# Tuning a minibinder against a luciferase domain-containing protein

A phenylalanine in a loop, offering an aromatic ring amid many arginines and lysines, marks this site on a bacterial luciferase domain-containing protein. An 88-residue minibinder against the site was changed step by step, with each mutant built on the best design so far. All structures here, and every gain, loss or tie, were computed rather than measured.

Target sequence: MPDTLSPSQQITQAVTSWPGVEAGPGRRGEFAFTVSGREIGHLHGDHAAHFAFPKDVAASLKDEGRVVDHPVFPGKVGPAARRIADEQDIRAVIELMRLNYERVVARHGVPEAA

Starting binder sequence: MKVTELSFAQIEKIAKKFTEKELKELLIKAAKKANKKVDIKKAKDDVEELFEAYGIAEIIYLFVMSVNYGYGSDMEKEALKLIEEYVQ

A model of the two together, with the target as the first chain:
Amino acid sequence: MPDTLSPSQQITQAVTSWPGVEAGPGRRGEFAFTVSGREIGHLHGDHAAHFAFPKDVAASLKDEGRVVDHPVFPGKVGPAARRIADEQDIRAVIELMRLNYERVVARHGVPEAA
Amino acid sequence: MKVTELSFAQIEKIAKKFTEKELKELLIKAAKKANKKVDIKKAKDDVEELFEAYGIAEIIYLFVMSVNYGYGSDMEKEALKLIEEYVQ
């Protein structure tokens, strides 16, 4: 059965299913996800996801090969990126968004659904 | 000097003039100047969370990029004014 959802649509469908997540276009063409007013990650089209993680979390993720340096901040630990080339990347991006979602929710709670 | 005209390398040099505590305090001051009704607890939490992921130079550069590209918040604009005053 053909799948007509793009990578960004698949990620958006999964991430916006989580309580309290808001999604929308940013000013530079990125597509951002937030919960409780905090960004959990954003997409650039269908080809890249960008994140900020606490430095210890980011270091572990980079050591595991799950993310690479953010292209704006080479050599900096917390900013991170993942290219999206295949279905494994789509699943990985959703998992990475989930890490930030759970951290934000644990600290700040989930707003009532809109 | 205009912080918005500096390269990242130049921003790294001015970043060395701050401790984390000094920049955190400056950012809270900027948040208050930008919005008299600001939620101080939320502003403090937001600032702490920036430093979990970013260092001093990265934060200044993020604010510079936001303002230069026309999507800088009032808080970010106030922060850059205070940074310019601090490093004069």
């Amino acid at each position: 059965m053909p799948d007509t959802l793009s990578p960004s649509q698949q990620i958006t469908q999964a991430v916006t299913s989580w309580p309290g997540v808001e999604a929308g276009p940013g000013r530079r063409g990125e597509f951002a996800f937030t919960v409780s007013g905090r960004e959990i990650g954003h997409l650039h089209g269908d080809h890249a996801a960008h994140f900020a993680f606490p430095k210890d979390v980011a270091a572990s993720l980079k050591d595991e090969g799950r993310v690479v340096d953010h292209p704006v901040f080479p050599g900096k630990v917390g900013p991170a990126a993942r290219r999206i080339a295949d279905e494994q990347d789509i699943r990985a991006v959703i998992e990475l968004m989930r890490l930030n979602y759970e951290r934000v929710v644990a600290r700040h709670g989930v707003p009532e659904a809109a | 000097m205009k912080v918005t005209e500096l390269s990242f390398a130049q921003i790294e040099k001015i970043a060395k003039k701050f401790t984390e505590k000094e920049l955190k305090e400056l950012l809270i001051k900027a948040a208050k100047k930008a919005n008299k009704k600001v939620d101080i607890k939320k502003a403090k939490d937001d600032v702490e969370e920036l430093f979990e992921a970013y260092g001093i130079a990265e934060i200044i550069y993020l604010f510079v990029m936001s303002v230069n590209y026309g999507y800088g918040s009032d808080m970010e604009k106030e922060a850059l004014k205070l940074i310019e005053e601090y490093v004069q």

That phenylalanine, target F73, lay against E58, Y61 and L62 of binder helix 4. The acidic binder residues D46, E49 and E52 on helix 3 faced target R38 and R107, while binder helix 1 reached target K76. Changes below always refer to the binder.

## 1. E12N/E52L/A53E

E12 in helix 1 formed a salt bridge with target K76. In helix 3, E52 paired with target R107, touched target P54 and shared a backbone hydrogen bond with target K55, while A53 rested on target A52. The predicted verdict on E12N/E52L/A53E was greatly reduced binding. The mutant could not be placed reliably on the target. Removing acidic partners of basic residues may have contributed, but no single change could be blamed.

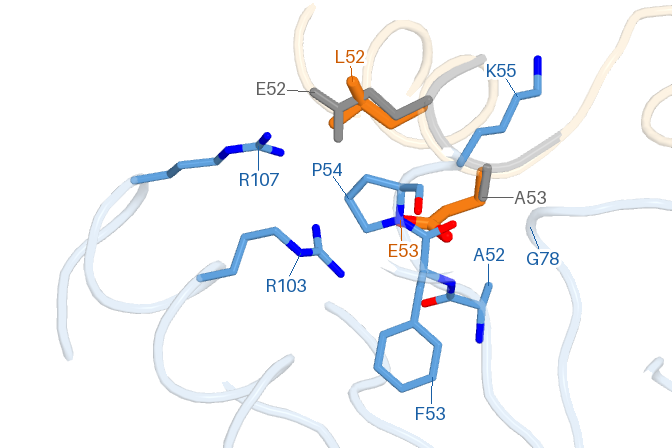
A53E and E52L are overlaid on the earlier pose near target A52, P54 and R107, with old side chains gray, new ones orange and target residues blue. These views use one predicted model apiece and draw its polar contacts as dashes; the text follows the consensus of the predictions, so the two can differ.

## 2. E52R/Y54S/Y69R

Besides E52, the partner of target R107, this mutant altered loop residue Y54, which lay on target A52 and P79, and Y69 in helix 4, which touched target R28. With E52R/Y54S/Y69R applied, contact with the target was expected to weaken sharply. No dependable bound arrangement emerged. Arginine facing arginine and the loss of aromatic packing were both plausible causes.

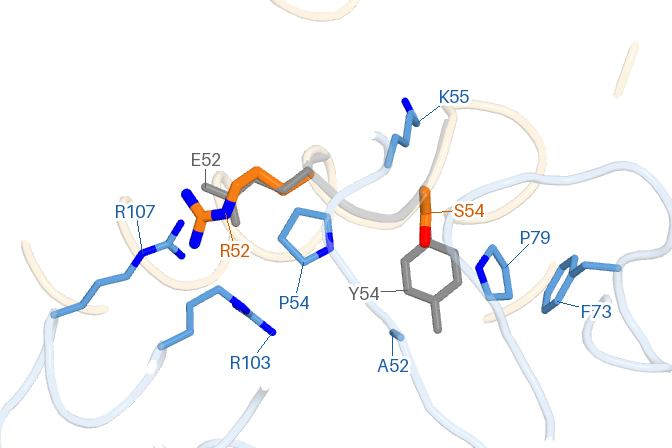
E52R and Y54S are superimposed on the earlier pose beside target A52, P79 and R107.

## 3. E58I

E58 in helix 4 sat against target F73 and K76. If the binder took on E58I, its engagement was predicted to be severely impaired. Isoleucine kept both neighbors and added target P79, but binder Y61 lost touch with target V72. The extra packing probably could not repay the loss of a negative charge beside a lysine.

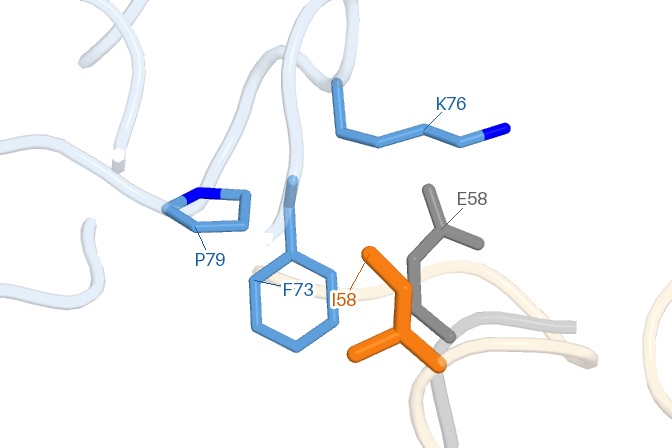
E58I is shown with target F73, K76 and P79.

## 4. E12D/E52R/Y69I

E12 and E52 made salt bridges with target K76 and R107, respectively, and Y69 leaned on target R28. Of the best design so far and E12D/E52R/Y69I, the better predicted binder was the former, by a wide margin. The mutant's position was uncertain. It shared E52R with mutant 2, which suggested charge repulsion without isolating it.

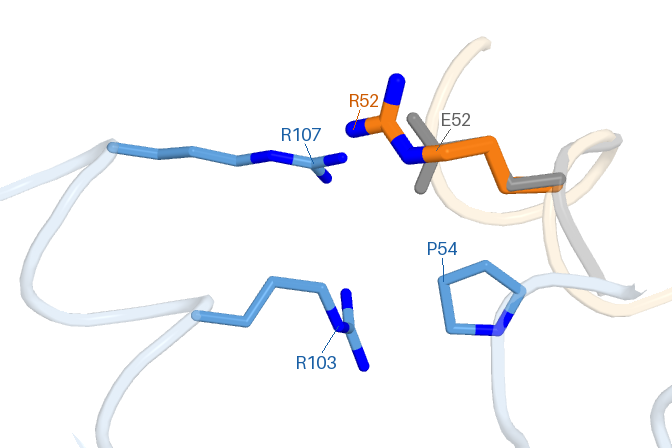
E52R is laid onto the earlier pose near target P54, R103 and R107.

## 5. E12I/K42M/E58D

E12 and E58 both met target K76, with E58 also touching target F73. K42 in helix 3 sat near the like charge of target R38. For this binder, E12I/K42M/E58D was predicted to hinder binding greatly. The modelled complex was too uncertain for contacts to be read. Any relief of repulsion at binder position 42 was apparently outweighed, perhaps by disruption around target K76.

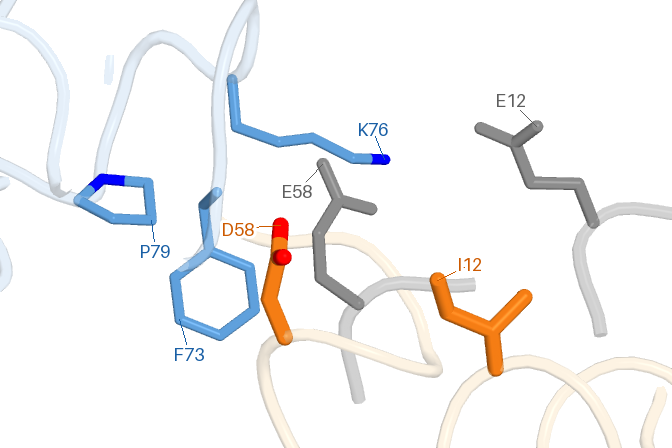
E58D and E12I appear with target F73, K76 and P79.

## 6. L62V

L62 in helix 4 pressed against target F73. The computed verdict on L62V was reduced binding. Valine only grazed that residue, and binder E52 lost its contact with target P54. Valine is shorter than leucine and branches nearer the backbone, so it probably lacked the reach to cover the ring.

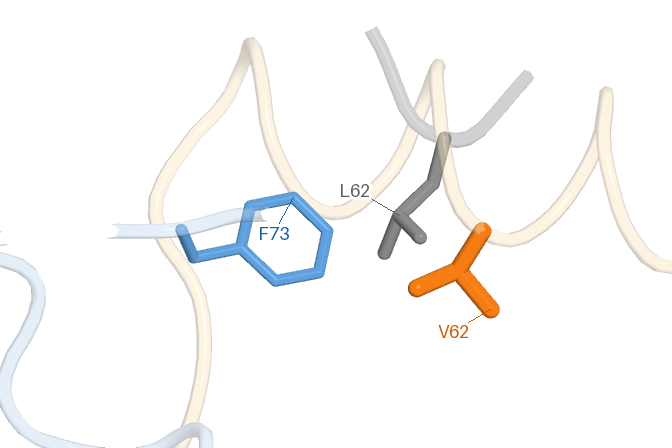
L62V is shown beside target F73.

## 7. E52D

E52 met target P54, K55 and R107. With E52D applied, binding was expected to weaken. Aspartate kept the salt bridge and backbone hydrogen bond but left target P54, while binder Y54 gained a backbone hydrogen bond to target K55. Since the charge was unchanged, glutamate's extra length or its greater tendency to form a helix may have mattered.

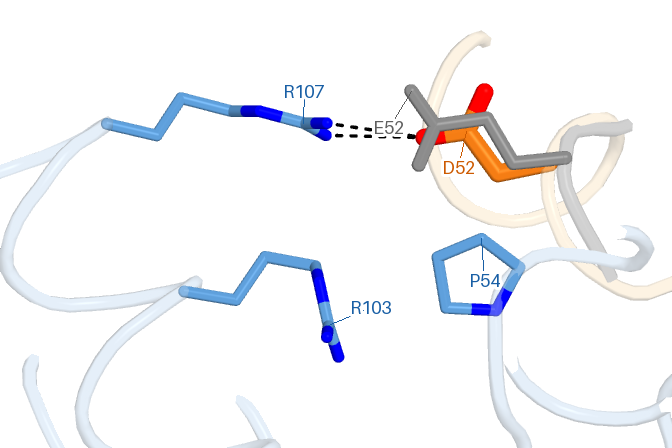
E52D is drawn with target P54, R103 and R107.

## 8. E52F/A53V/L62W

E52 paired with target R107, A53 touched target A52, and L62 covered target F73. If the binder took on E52F/A53V/L62W, its predicted engagement was badly impaired. No trustworthy placement was found. The mutant gave up an acid and added bulk at each position, so lost charge pairing or crowding could have been responsible.

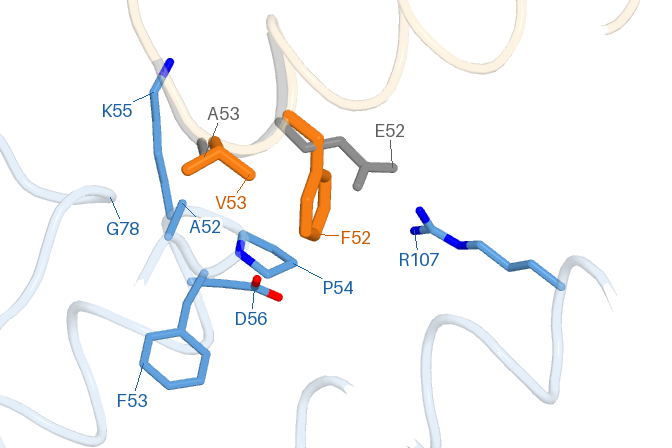
E52F and A53V are overlaid on the earlier pose near target A52, F53, P54 and R107.

## 9. E52Y/L62F/Y71E

E52 and L62 faced target R107 and F73, respectively. Loop residue Y71 lay along target R27 and R28, with a backbone hydrogen bond to the former. Between the best design so far and E52Y/L62F/Y71E, the prediction strongly favored the existing design. The mutant had no well-defined position. An acid introduced near arginines might look attractive, but its own effect could not be separated from the others.

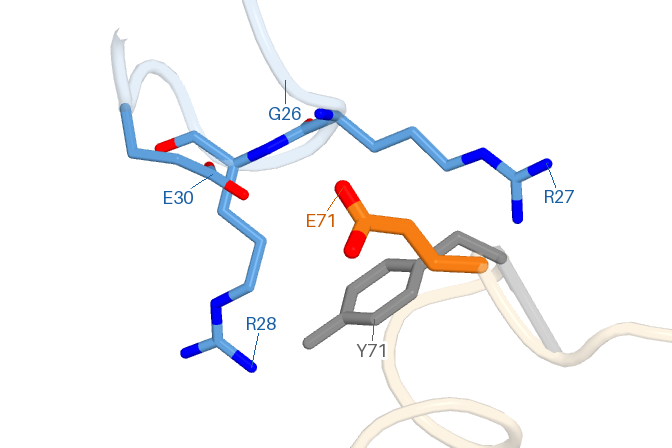
Y71E is superimposed on the earlier pose beside target G26, R27, R28 and E30.

## 10. G72A

G72, in a binder loop, had no consistent contact with the target. For this binder, G72A was predicted to help binding, and the mutant became the best design so far. Alanine just brushed target R27, and binder Y54 gained a backbone hydrogen bond to target K55. That bond had also appeared with E52D, so it was no guarantee of improvement. Alanine allows fewer backbone shapes than glycine and may have steadied the loop.

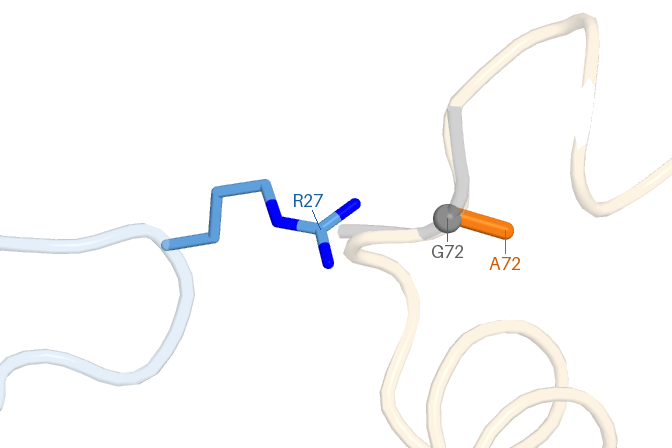
G72A is shown next to target R27.

## 11. D45S/D46N/E52A

In helix 3 of the design now carrying G72A, D45 touched target H108, while D46 and E52 paired with target R38 and R107, respectively. The predicted verdict on D45S/D46N/E52A was much weaker binding. The mutant could not be positioned with confidence. Stripping so much negative charge from this helix probably undermined its match to the basic surface opposite.

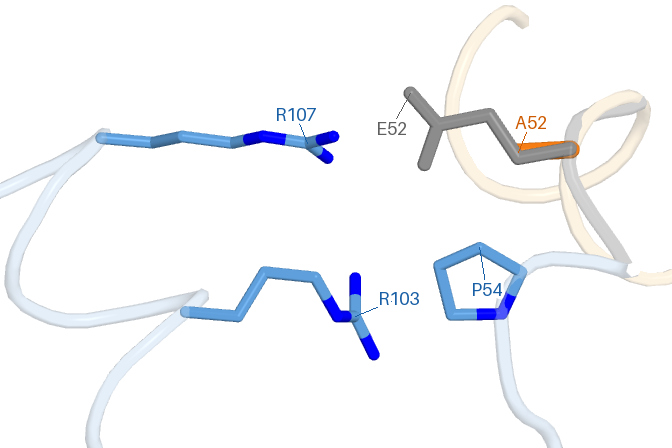
E52A is laid onto the earlier pose with target P54, R103 and R107.

## 12. E49N

E49 in helix 3 formed salt bridges with target R38 and R107 and a hydrogen bond with target H108. When E49N was applied, the predicted hold on the target weakened greatly. Asparagine managed only a hydrogen bond to target R107, and binder E52 slipped off target P54. A shorter, neutral amide apparently could not replace a carboxylate shared between arginines.

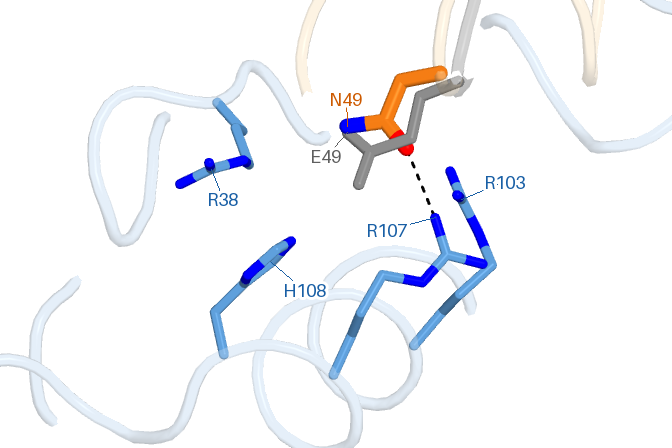
E49N appears among target R38, R103, R107 and H108.

## 13. F51W/A53N/Y71D

F51 in helix 3 made a backbone hydrogen bond to target K55, A53 touched target A52, and Y71 lay on target R27 and R28. If the binder took on F51W/A53N/Y71D, its engagement was expected to suffer heavily. With no reliable complex to inspect, the cause remained open. As in mutant 9, an acid at binder position 71 was only one suspect.

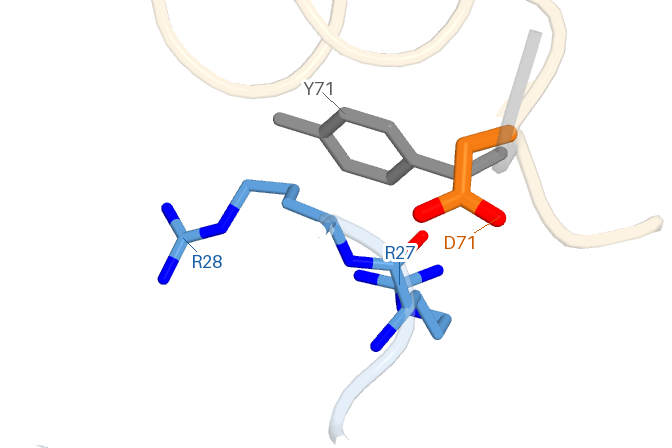
Y71D is overlaid on the earlier pose beside target R27 and R28.

## 14. F8L

F8 in helix 1 rested against target K76. Of the best design so far and the F8L mutant, neither was clearly the better predicted binder, so F8 stayed. Leucine lightly touched target V72, and binder E49 gained packing against target R107. This position seemed able to accept a smaller hydrophobic side chain.

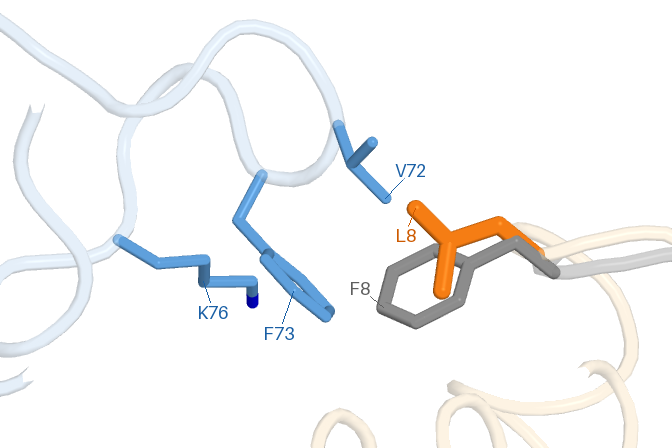
F8L is shown with target V72, F73 and K76.

## 15. F8E/E52D/E58D

F8 touched target K76, and E52 met target P54, K55 and R107. E58 lay against target F73 and, in this design, formed a salt bridge with target K76. For this binder, F8E/E52D/E58D was computed to hinder binding severely.

Both aspartates kept their predecessors' contacts, but E8 found no lasting partner. Binder E49 and Y54 gained packing on target R107 and F73, respectively. Meanwhile, binder A53, Y54 and Y61 lost their respective links to target A52, K55 and V72. The changes may have shifted the wider fit even though the salt bridges survived.

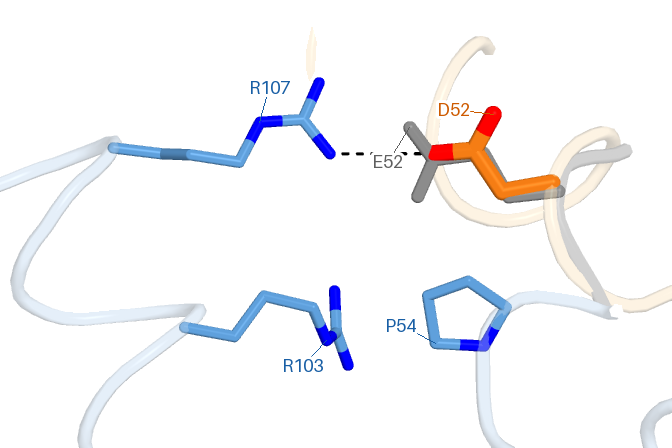
E52D is drawn beside target P54, R103 and R107.

## 16. F51V

F51 met the target only through a backbone hydrogen bond to target K55. The modelled verdict on F51V was greatly reduced binding. No convincing placement remained, and the earlier contact did not explain why. The ring may have supported the binder's own fold, a job for which valine, smaller and less suited to helices, would be poorly equipped.

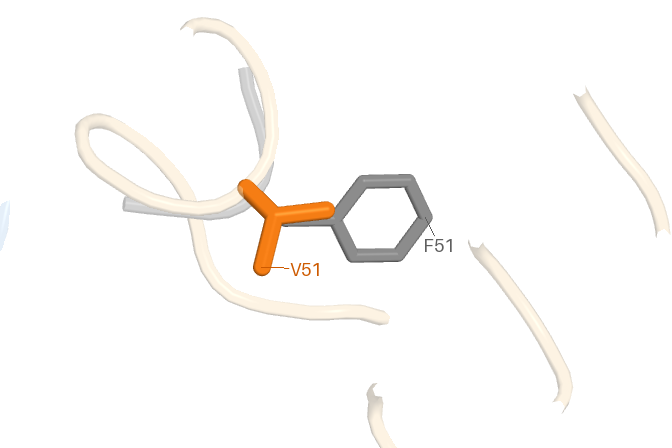
F51V is shown with no target residue near enough to draw.

## 17. D45L/A53Y/Y71K

D45 touched target H108, A53 touched target A52, and Y71 lay along target R27 and R28. With D45L/A53Y/Y71K applied, binding was expected to strengthen, and all three changes were kept.

Binder Y53 spread across target A52, F53 and P54. L45 had no persistent target contact, and K71 retained only packing on target R27. Elsewhere, binder E49 gained packing against target R107 and H108, binder M65 reached target R28, and binder E52 left target P54. The tyrosine's broader coverage offered a plausible explanation, but A53Y was never tried alone.

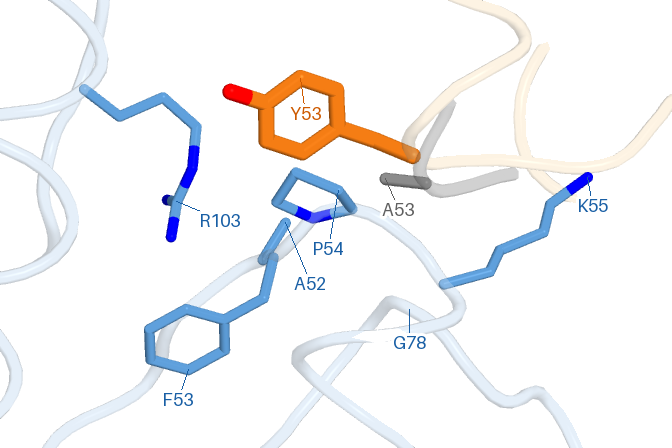
A53Y is shown with target A52, F53, P54, K55, G78 and R103.

## The resulting design

The best design overall carried D45L/A53Y/Y71K/G72A. It was predicted to bind far better than the starting design, and its interface was modelled with confidence.

Final binder sequence: MKVTELSFAQIEKIAKKFTEKELKELLIKAAKKANKKVDIKKAKLDVEELFEYYGIAEIIYLFVMSVNYGKASDMEKEALKLIEEYVQ

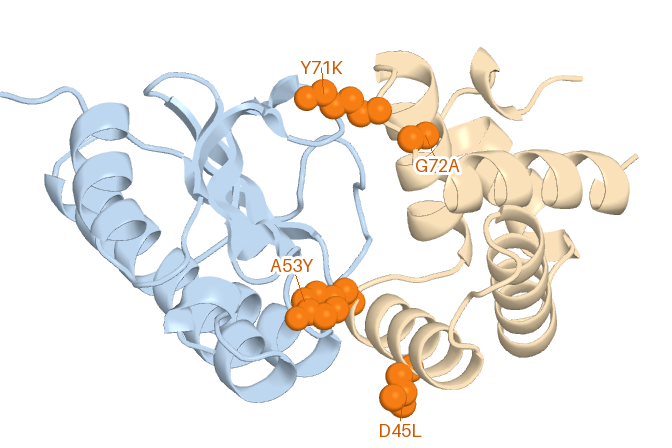
The whole final complex shows the target in pale blue and the binder in pale orange, with the side chains of D45L/A53Y/Y71K/G72A as orange spheres.

## What this target wants from a binder

The predictions favored acidic side chains facing the target's basic ones. Binder D46, E49 and E52 met target R38 and R107, while binder E12 and E58 lay by target K76. Single changes supported glutamate over asparagine at binder position 49, over aspartate at 52 and over isoleucine at 58.

They also favored hydrophobic cover for target F73, supplied in the final design by binder F8, Y61, L62 and M65. Leucine did better than valine at position 62, whereas position 8 accepted phenylalanine or leucine. Helix 4 also met target R28, including a hydrogen bond from binder S66, and binder E76 paired with target R27.

Around target A52 to K55, the favored design combined backbone hydrogen bonds with packing by binder Y53 and Y54. Phenylalanine was preferred to valine at binder position 51, and alanine to glycine at 72, possibly for the binder's own shape. Binder L45, Y53 and K71 were supported only as a group.

The predictions argued against neutralizing E49 or E58, shortening E52 or L62, and shrinking F51. Every mutant that replaced binder E52 fared worse, although most carried other changes too.